# Reading a Mixed-Charge Surface: Antibody Edits on an Oxidoreductase Domain

Acidic and basic side chains sit almost shoulder to shoulder on this site, with greasy patches between them. A binder charge that suits one neighbour may offend the next, and each oily side chain needs an oily place to rest.

The target is a pyridine nucleotide-disulphide oxidoreductase dimerisation domain-containing protein from Pseudomonadota. The binder is an antibody Fv. Every structure and every outcome below is a model's prediction; nothing here was measured in a lab.

Target: MFTNPPLARVGLSESEARRQGIAVRVAKLPMRNVLRTQATDKTGGFMKVVVAANTDRILGFTMIGSEAGEVMAVIQTAMLAELPHAKLRDAVIAHLTVAEGLGPLLAGVTAQTDLDAVASY

Starting design: VH: EVQLVESGGGLVQPGGSLRLSCAASGFTYNDDDSHWVRQAPGKGLEWVASIGLFSGNTYYADSVKGRFTISADTSKNTAYLQMNSLRAEDTAVYYCARSNPFLPSDLYFAYWGQGTLVTVSS VL: DIQMTQSPSSLSASVGDRVTITCRASQSTDNGVAWYQQKPGKAPKLLIYSDSTLLSGVPSRFSGSRSGTDFTLTISSLQPEDFATYYCQQRYGGTDTFGQGTKVEIK

Co-folded model of the target and the binder:
Amino acid sequence: MFTNPPLARVGLSESEARRQGIAVRVAKLPMRNVLRTQATDKTGGFMKVVVAANTDRILGFTMIGSEAGEVMAVIQTAMLAELPHAKLRDAVIAHLTVAEGLGPLLAGVTAQTDLDAVASY
Amino acid sequence: EVQLVESGGGLVQPGGSLRLSCAASGFTYNDDDSHWVRQAPGKGLEWVASIGLFSGNTYYADSVKGRFTISADTSKNTAYLQMNSLRAEDTAVYYCARSNPFLPSDLYFAYWGQGTLVTVSS
Amino acid sequence: DIQMTQSPSSLSASVGDRVTITCRASQSTDNGVAWYQQKPGKAPKLLIYSDSTLLSGVPSRFSGSRSGTDFTLTISSLQPEDFATYYCQQRYGGTDTFGQGTKVEIK
């Protein structure tokens, strides 16, 4: 079923990962925070990523928003290559694409890790 | 406006079967989970079963494993609970519930129906 | 499996009182706790998720907190409409578990 904005999902949701007992970190970015969506006035939706806490591998991705399938293909490729999320976070993705939002999204995974480390001291 | 409506409850003898339905409306996406939660008269809430609407993965409470089967037909926006080998302790109001994927976490029962009563007695 | 032990089982309080309800998990987990309100004859309603995050539209007198395996729901100034039963809930592995409930009665 085609929706507007479209839904794309690969891998595990947060719910599924937690039901499997996998320790995960999760980050979410509203589509309104992606520069391309502001330029096209297609700001509805979000990106959400699930990362294994112990291996830093991407376990799943869900997106509702403009170009969701194209953005998912980037994640799906990174998952096939078993890239740690930080390598994708640090990739230089073309400016003014919806996929550019993957950088800020994946930075949210790192920020949670830094916050958790500070709280633990 | 989202809405969940349960149906199929009623009186049944021990060892009998019932099928509950949960009709969903107002949900644009099926990327979340559907759940059944029951409440025996005068008692607390007990989770029964869940199904991932995208994945089809199912999960059951130990008290119902092997007797109950959760399923969904996303083309009809409906989830089902097939209850077999019913026992008196299965007497309860059965609620269906859905998570909300737009919240930061989707581990919780964000939407609830009004429930359907199942009574198991001789 | 995880056990959620909720206390007290019931309490009576006056309008304006601060009310505290505690839920204790039998194991430490990273998963957050949710709090639900249920009025007689009605379905439960989500108030708080992820320990302390208030659902939109829930009055600010409700708050949640976590200390280790102890989770607390607080109503800062009890109102007549807060007469209800409150449940905590946590997911652990393949199961969801509710506390036994706390009935709040207004004098």

HC and LC mark the binder's heavy and light chains, each numbered straight through from its first residue. Each mutant is compared with the current lead, which at first is the starting design.

## 1. HC D106A and LC T95D

This mutant pairs HC D106A with LC T95D, and is predicted to be severely damaging. The lead stays. In the heavy chain's third loop, D106 hydrogen-bonds through its side chain to the backbone of the target's S15, and through its own backbone to E14, although its negative charge sits close to that glutamate. LC T95 only grazes R19. The model settles on no reliable pose for the mutant, so its new contacts can't be read. One likely factor is that alanine cannot make the side-chain bond to S15.

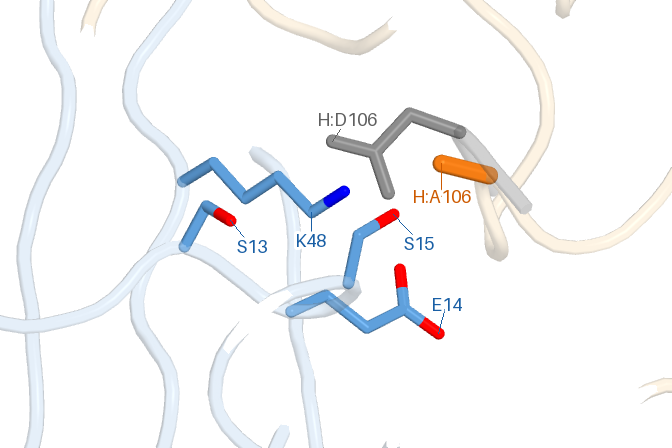
Close-up of HC D106A with target residues S13, E14, S15 and K48; the old side chain is gray, the new one orange and the target blue. Dashes in these pictures mark polar contacts in a single prediction; a bond that most other predictions lack is treated as absent in the text.

## 2. HC F54L and HC F102L

Two phenylalanines become leucines here, F54L and F102L, both in the heavy chain. Computed binding drops sharply, and the lead is unchanged. F54 lies against the target's R9, while F102 nestles against F46 and I64 and bonds to K28 through its backbone. Leucine is still oily but has no aromatic ring, which may matter beside F46 and the charged R9. With no dependable pose, the two losses can't be separated.

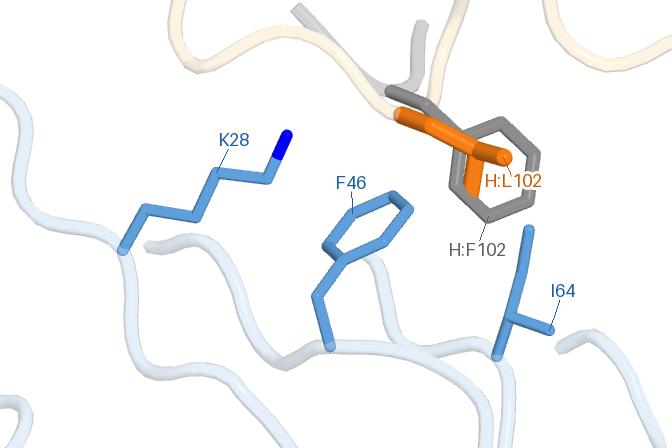
Close-up of HC F102L with target residues K28, F46 and I64.

## 3. HC D33R, HC F102Y, HC S105K and LC D96R

Four edits arrive together: HC D33R, F102Y and S105K, with LC D96R. The mutant is far less likely to bind, by the model, and none of them is kept. In the lead, HC D33 hydrogen-bonds to the target's S15, HC S105 to E14, and LC D96 forms a salt bridge with R19. The clearest suspect is D96R, which swaps that attraction for two positive charges facing each other. S105K, by contrast, puts a positive charge near E14, which looks reasonable on paper. The pose is too uncertain to apportion blame.

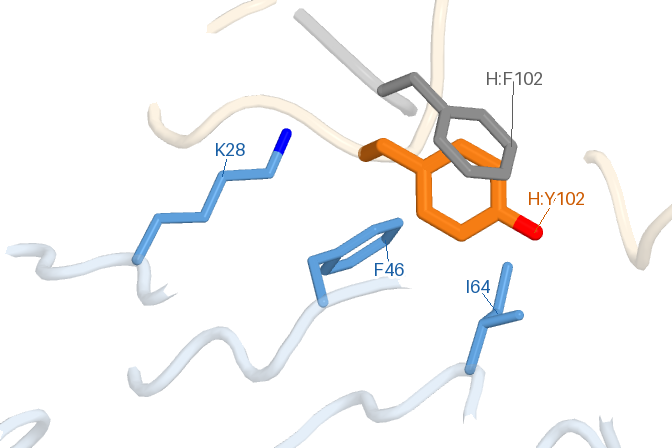
Close-up of HC F102Y, laid onto the earlier design's pose, with target residues K28, F46 and I64.

## 4. HC D33Q and HC F54D

The next mutant combines HC D33Q with HC F54D. It is predicted to bind more weakly, a plain loss rather than a collapse, and the lead holds. Q33 keeps the hydrogen bond to the target's S15 and adds one to R19. D54, however, has no lasting contact where F54 covered R9. The whole pose shifts, and HC Y29 gives up I64 and its bond to the backbone of P5. The small, charged aspartate probably can't replace the broad contact of phenylalanine, despite the positive charge nearby.

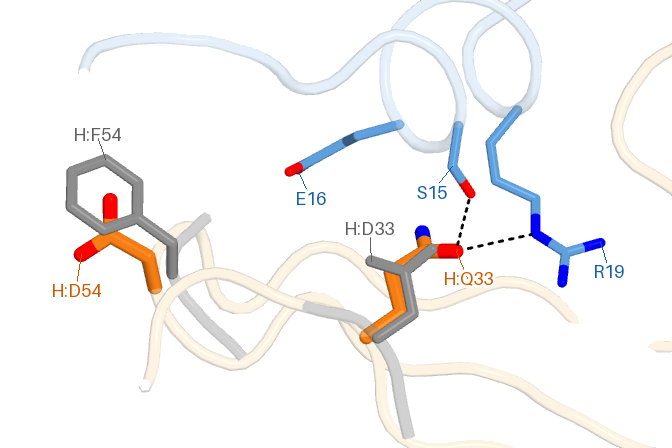
Close-up of HC D33Q and HC F54D, with the old binder laid onto the new pose, and target residues S15, E16 and R19.

## 5. HC L103Y and LC T95W

Here HC L103Y and LC T95W both introduce large aromatic side chains. The mutant ranks far lower than the lead, which stays in place. L103 bonds to the target's K28 through its backbone, so its side chain has no listed role, and LC T95 merely brushes R19. The added bulk may not fit at one or both positions, but without a trustworthy pose the contacts can't confirm it.

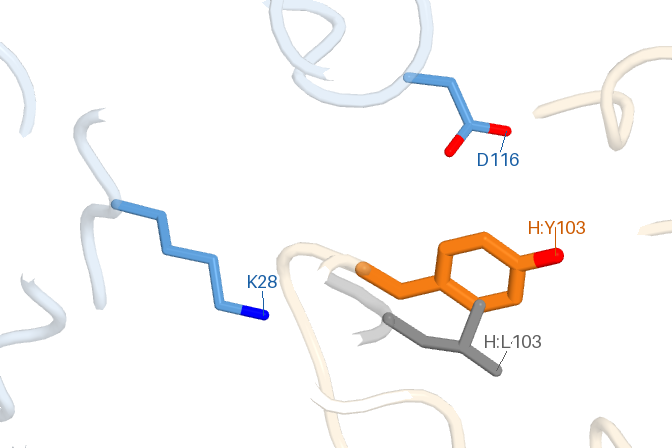
Close-up of HC L103Y with target residues K28 and D116.

## 6. HC L103I and HC D106S

This mutant makes two quieter changes in the same heavy-chain loop, L103I and D106S. They are predicted to be strongly damaging as a pair, and neither is adopted. Isoleucine is about the size of leucine, and its backbone could still reach the target's K28. Serine is polar but shorter than aspartate and uncharged, so it may fail to reach the backbone of S15. No firm pose emerges to test that idea.

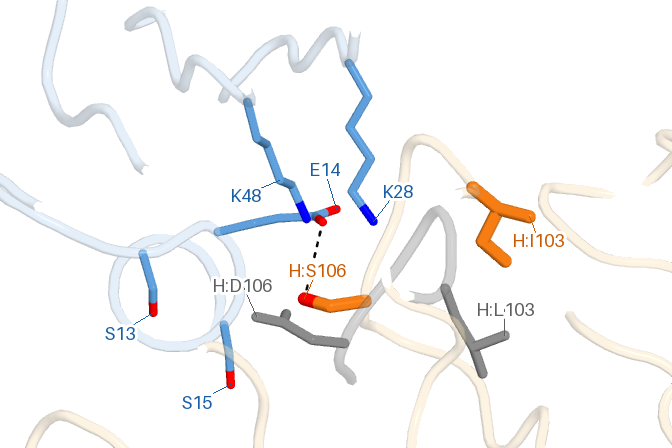
Close-up of HC D106S and HC L103I with target residues S13, E14, S15, K28 and K48.

## 7. HC G52N and LC R91Q

HC G52N and LC R91Q are tried together, and the pair is predicted to be advantageous. Both edits carry forward into a new lead. HC G52 touches nothing steadily; N52 hydrogen-bonds to the target's R9 and rests on E16. LC R91 bonds to S15 but crowds R19 with a like charge. Q91 keeps the bond and the packing without that charge, a plausible source of the gain. Elsewhere, HC D31 now pairs with K48 and HC D33 with R19, while HC F102 loses its contact with I64.

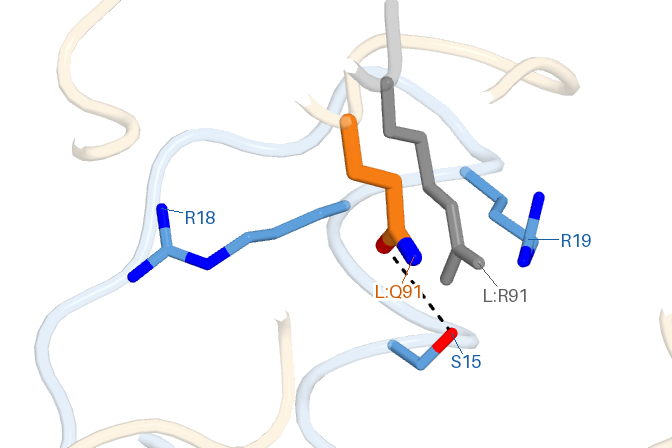
Close-up of LC R91Q with target residues S15, R18 and R19.

## 8. HC L103E, LC N31P, LC G93E and LC G94V

Four edits go onto the new lead: HC L103E, LC N31P, LC G93E and LC G94V. Computed binding goes down, so the lead remains. HC E103 loses the backbone bond to the target's K28, and P31 still rests on R18 but no longer hydrogen-bonds to it, as expected when proline replaces a polar side chain. LC E93 gains little, and V94 keeps its backbone bond to R19. HC P101 and F102 also lose F46. No single edit can be held responsible.

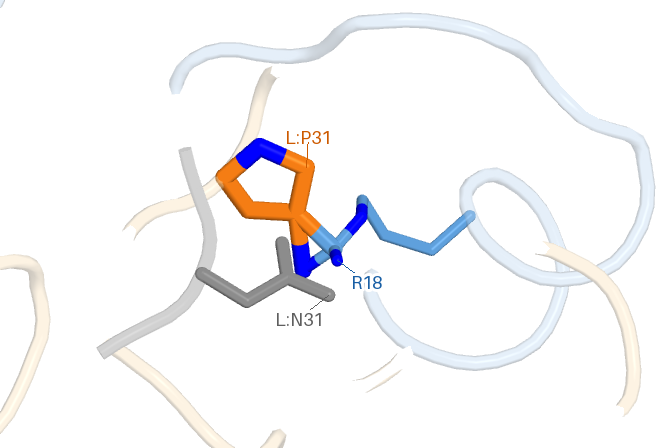
Close-up of LC N31P with target residue R18.

## 9. HC F54A and HC L103F

This time HC F54A is combined with HC L103F. The mutant is predicted to bind much more weakly, and the lead is untouched. F103 retains the backbone bond to the target's K28. A54 loses the packing that F54 had on L7 and barely meets R9. The shrunken side chain is the more visible loss, though F103 may contribute.

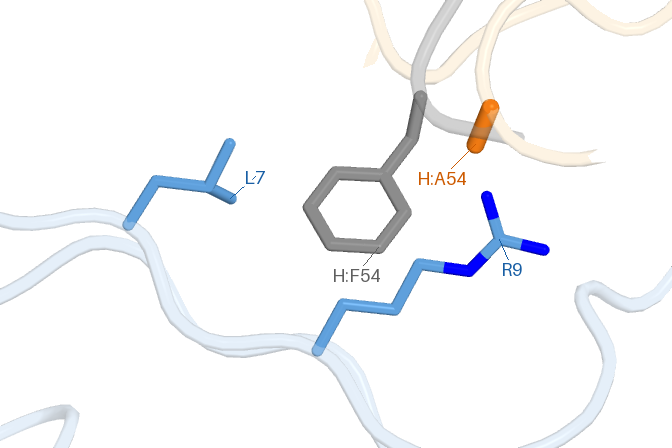
Close-up of HC F54A with target residues L7 and R9.

## 10. HC N52D and LC Q91R

HC N52D comes with LC Q91R, which restores the starting arginine. By the model, the result is much less likely to bind, and the lead keeps N52 and Q91. D52 gains a salt bridge with the target's R9 and a bond to S13, yet its charge also sits near E16. R91 again faces R19. Like charges at both positions may outweigh the new attraction. Salt bridges from HC D31 to K48 and HC D33 to R19 vanish too.

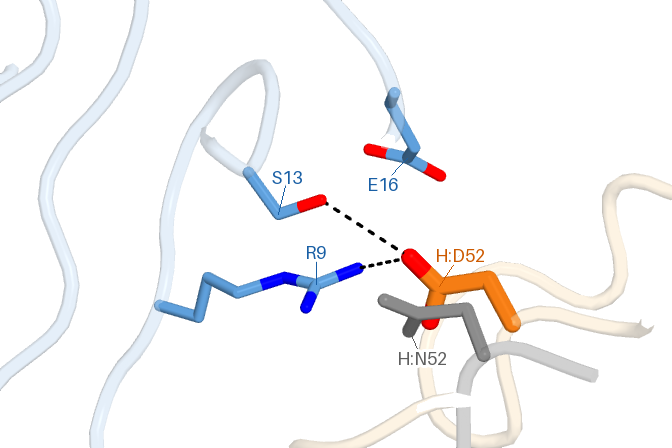
Close-up of HC N52D with target residues R9, S13 and E16.

## 11. HC T28M and HC D31L

Both edits here, T28M and D31L, fall in the heavy chain's first loop. The mutant is predicted to be tolerated, ranking about level with the lead, and it is not carried forward. M28 gains contact with the target's N4. L31 trades D31's salt bridge with K48 for packing on L7, R9, T62 and I64. New oily contact may roughly offset the lost charge pair, along with the loss of HC D33's link to R19.

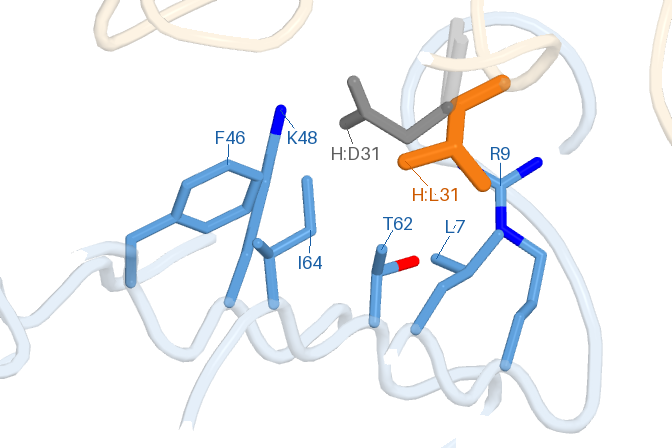
Close-up of HC D31L with target residues L7, R9, F46, K48, T62 and I64.

## 12. HC D31I and HC P101I

Isoleucine enters twice, as HC D31I and HC P101I. This mutant ranks higher and becomes the current lead with both edits. I31 gives up the salt bridge with the target's K48 and packs on L7 and R9, while I101 keeps P101's backbone bond to K28 and its packing on F46. HC F102 also regains I64. An oily side chain plausibly suits L7, but L31 touched it too without a gain, so the contacts don't fully explain the difference.

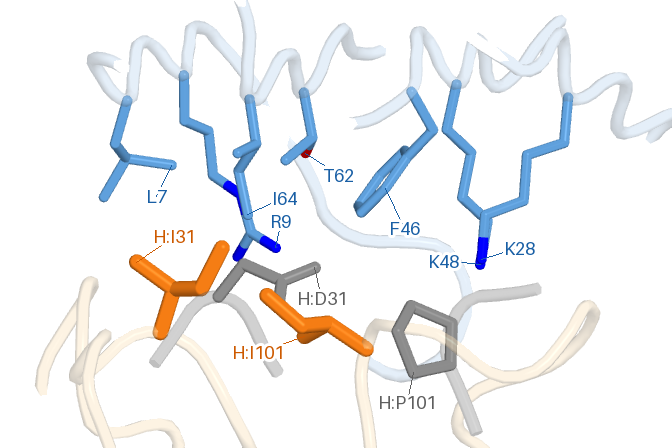
Close-up of HC D31I and HC P101I with target residues L7, R9, K28, F46, K48, T62 and I64.

## 13. HC S34M, HC S105H, LC T29S and LC G94S

The set is HC S34M, HC S105H, LC T29S and LC G94S. It is predicted to bind more tightly, and all four edits join the lead. H105 keeps the hydrogen bond to the target's E14 and adds packing on E14 and L115, perhaps because its ring is larger than serine's side chain. Its neighbour HC P104 gains contacts with K48, L115 and D116. S94 keeps the backbone bond to R19, and neither M34 nor S29 touches the target, so their share is unknown.

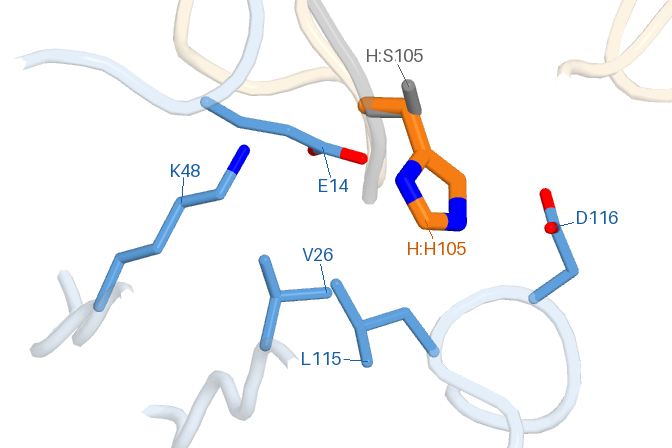
Close-up of HC S105H with target residues E14, V26, K48, L115 and D116.

## 14. HC F54Y and HC D106Y

Two tyrosines are placed in the heavy chain, F54Y and D106Y. Together they are predicted to be highly damaging, and the lead stands. Y54 still packs on the target's R9, so that contact doesn't explain the fall. Y106 loses the bond to S15's backbone and leans on K48 instead, while HC P104 loses L115, D116 and Y121. The bulkier side chain may disturb this part of the loop.

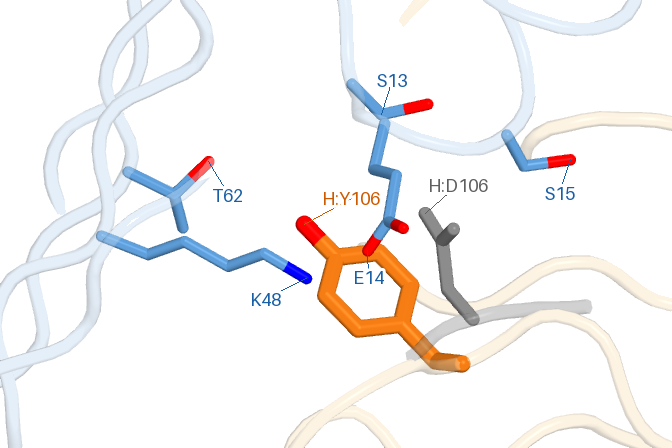
Close-up of HC D106Y with target residues S13, E14, S15, K48 and T62.

## The best design

The best design is the mutant from section 13, with G52N, D31I, P101I, S34M and S105H in HC, and R91Q, T29S and G94S in LC. It is predicted to bind far more tightly than the starting design.

Final design: VH: EVQLVESGGGLVQPGGSLRLSCAASGFTYNIDDMHWVRQAPGKGLEWVASINLFSGNTYYADSVKGRFTISADTSKNTAYLQMNSLRAEDTAVYYCARSNIFLPHDLYFAYWGQGTLVTVSS VL: DIQMTQSPSSLSASVGDRVTITCRASQSSDNGVAWYQQKPGKAPKLLIYSDSTLLSGVPSRFSGSRSGTDFTLTISSLQPEDFATYYCQQQYGSTDTFGQGTKVEIK

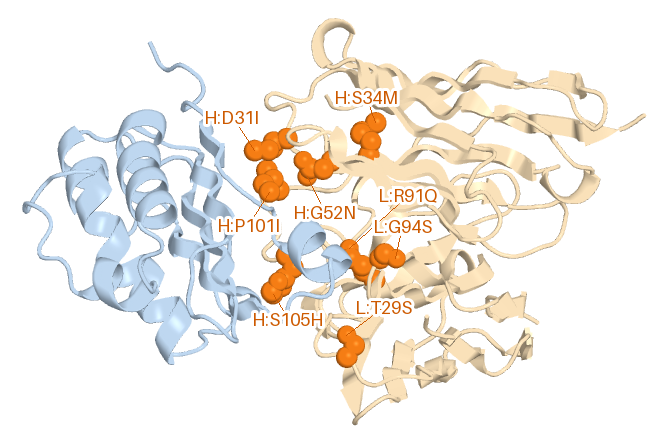
The whole final complex, with the target pale blue, the binder pale orange and the side chains that differ from the start shown as orange spheres.

## What this target wants from a binder

The predictions favor aromatic side chains at HC 54, against the target's R9, and at HC 102, against F46 and I64. Phenylalanine outlasts every replacement tried at both, though always in combination with other edits. HC 31 accepts an oily side chain near L7, with isoleucine in a winning pair and leucine in a neutral one.

Around the acidic and basic neighbours, the predictions favor matching charge with care. LC D96 pairs with R19, uncharged Q91 in LC sits beside that arginine better than R91 appears to, and HC N52 seems safer than aspartate near E16. HC D106 is best left alone: alanine, serine and tyrosine all appear in losing mutants, despite its closeness to E14. HC 105 favors histidine, which bonds to E14 and reaches L115.

HC L103 also looks worth keeping, since tyrosine, isoleucine, glutamate and phenylalanine all appear in losing mutants, although its listed contact comes from the backbone. What to avoid, on these predictions, is positive charge facing R19, loss of the ring at HC 54 or 102, and bulk at HC 106. Most edits were tested in company, so these are leanings, not proofs.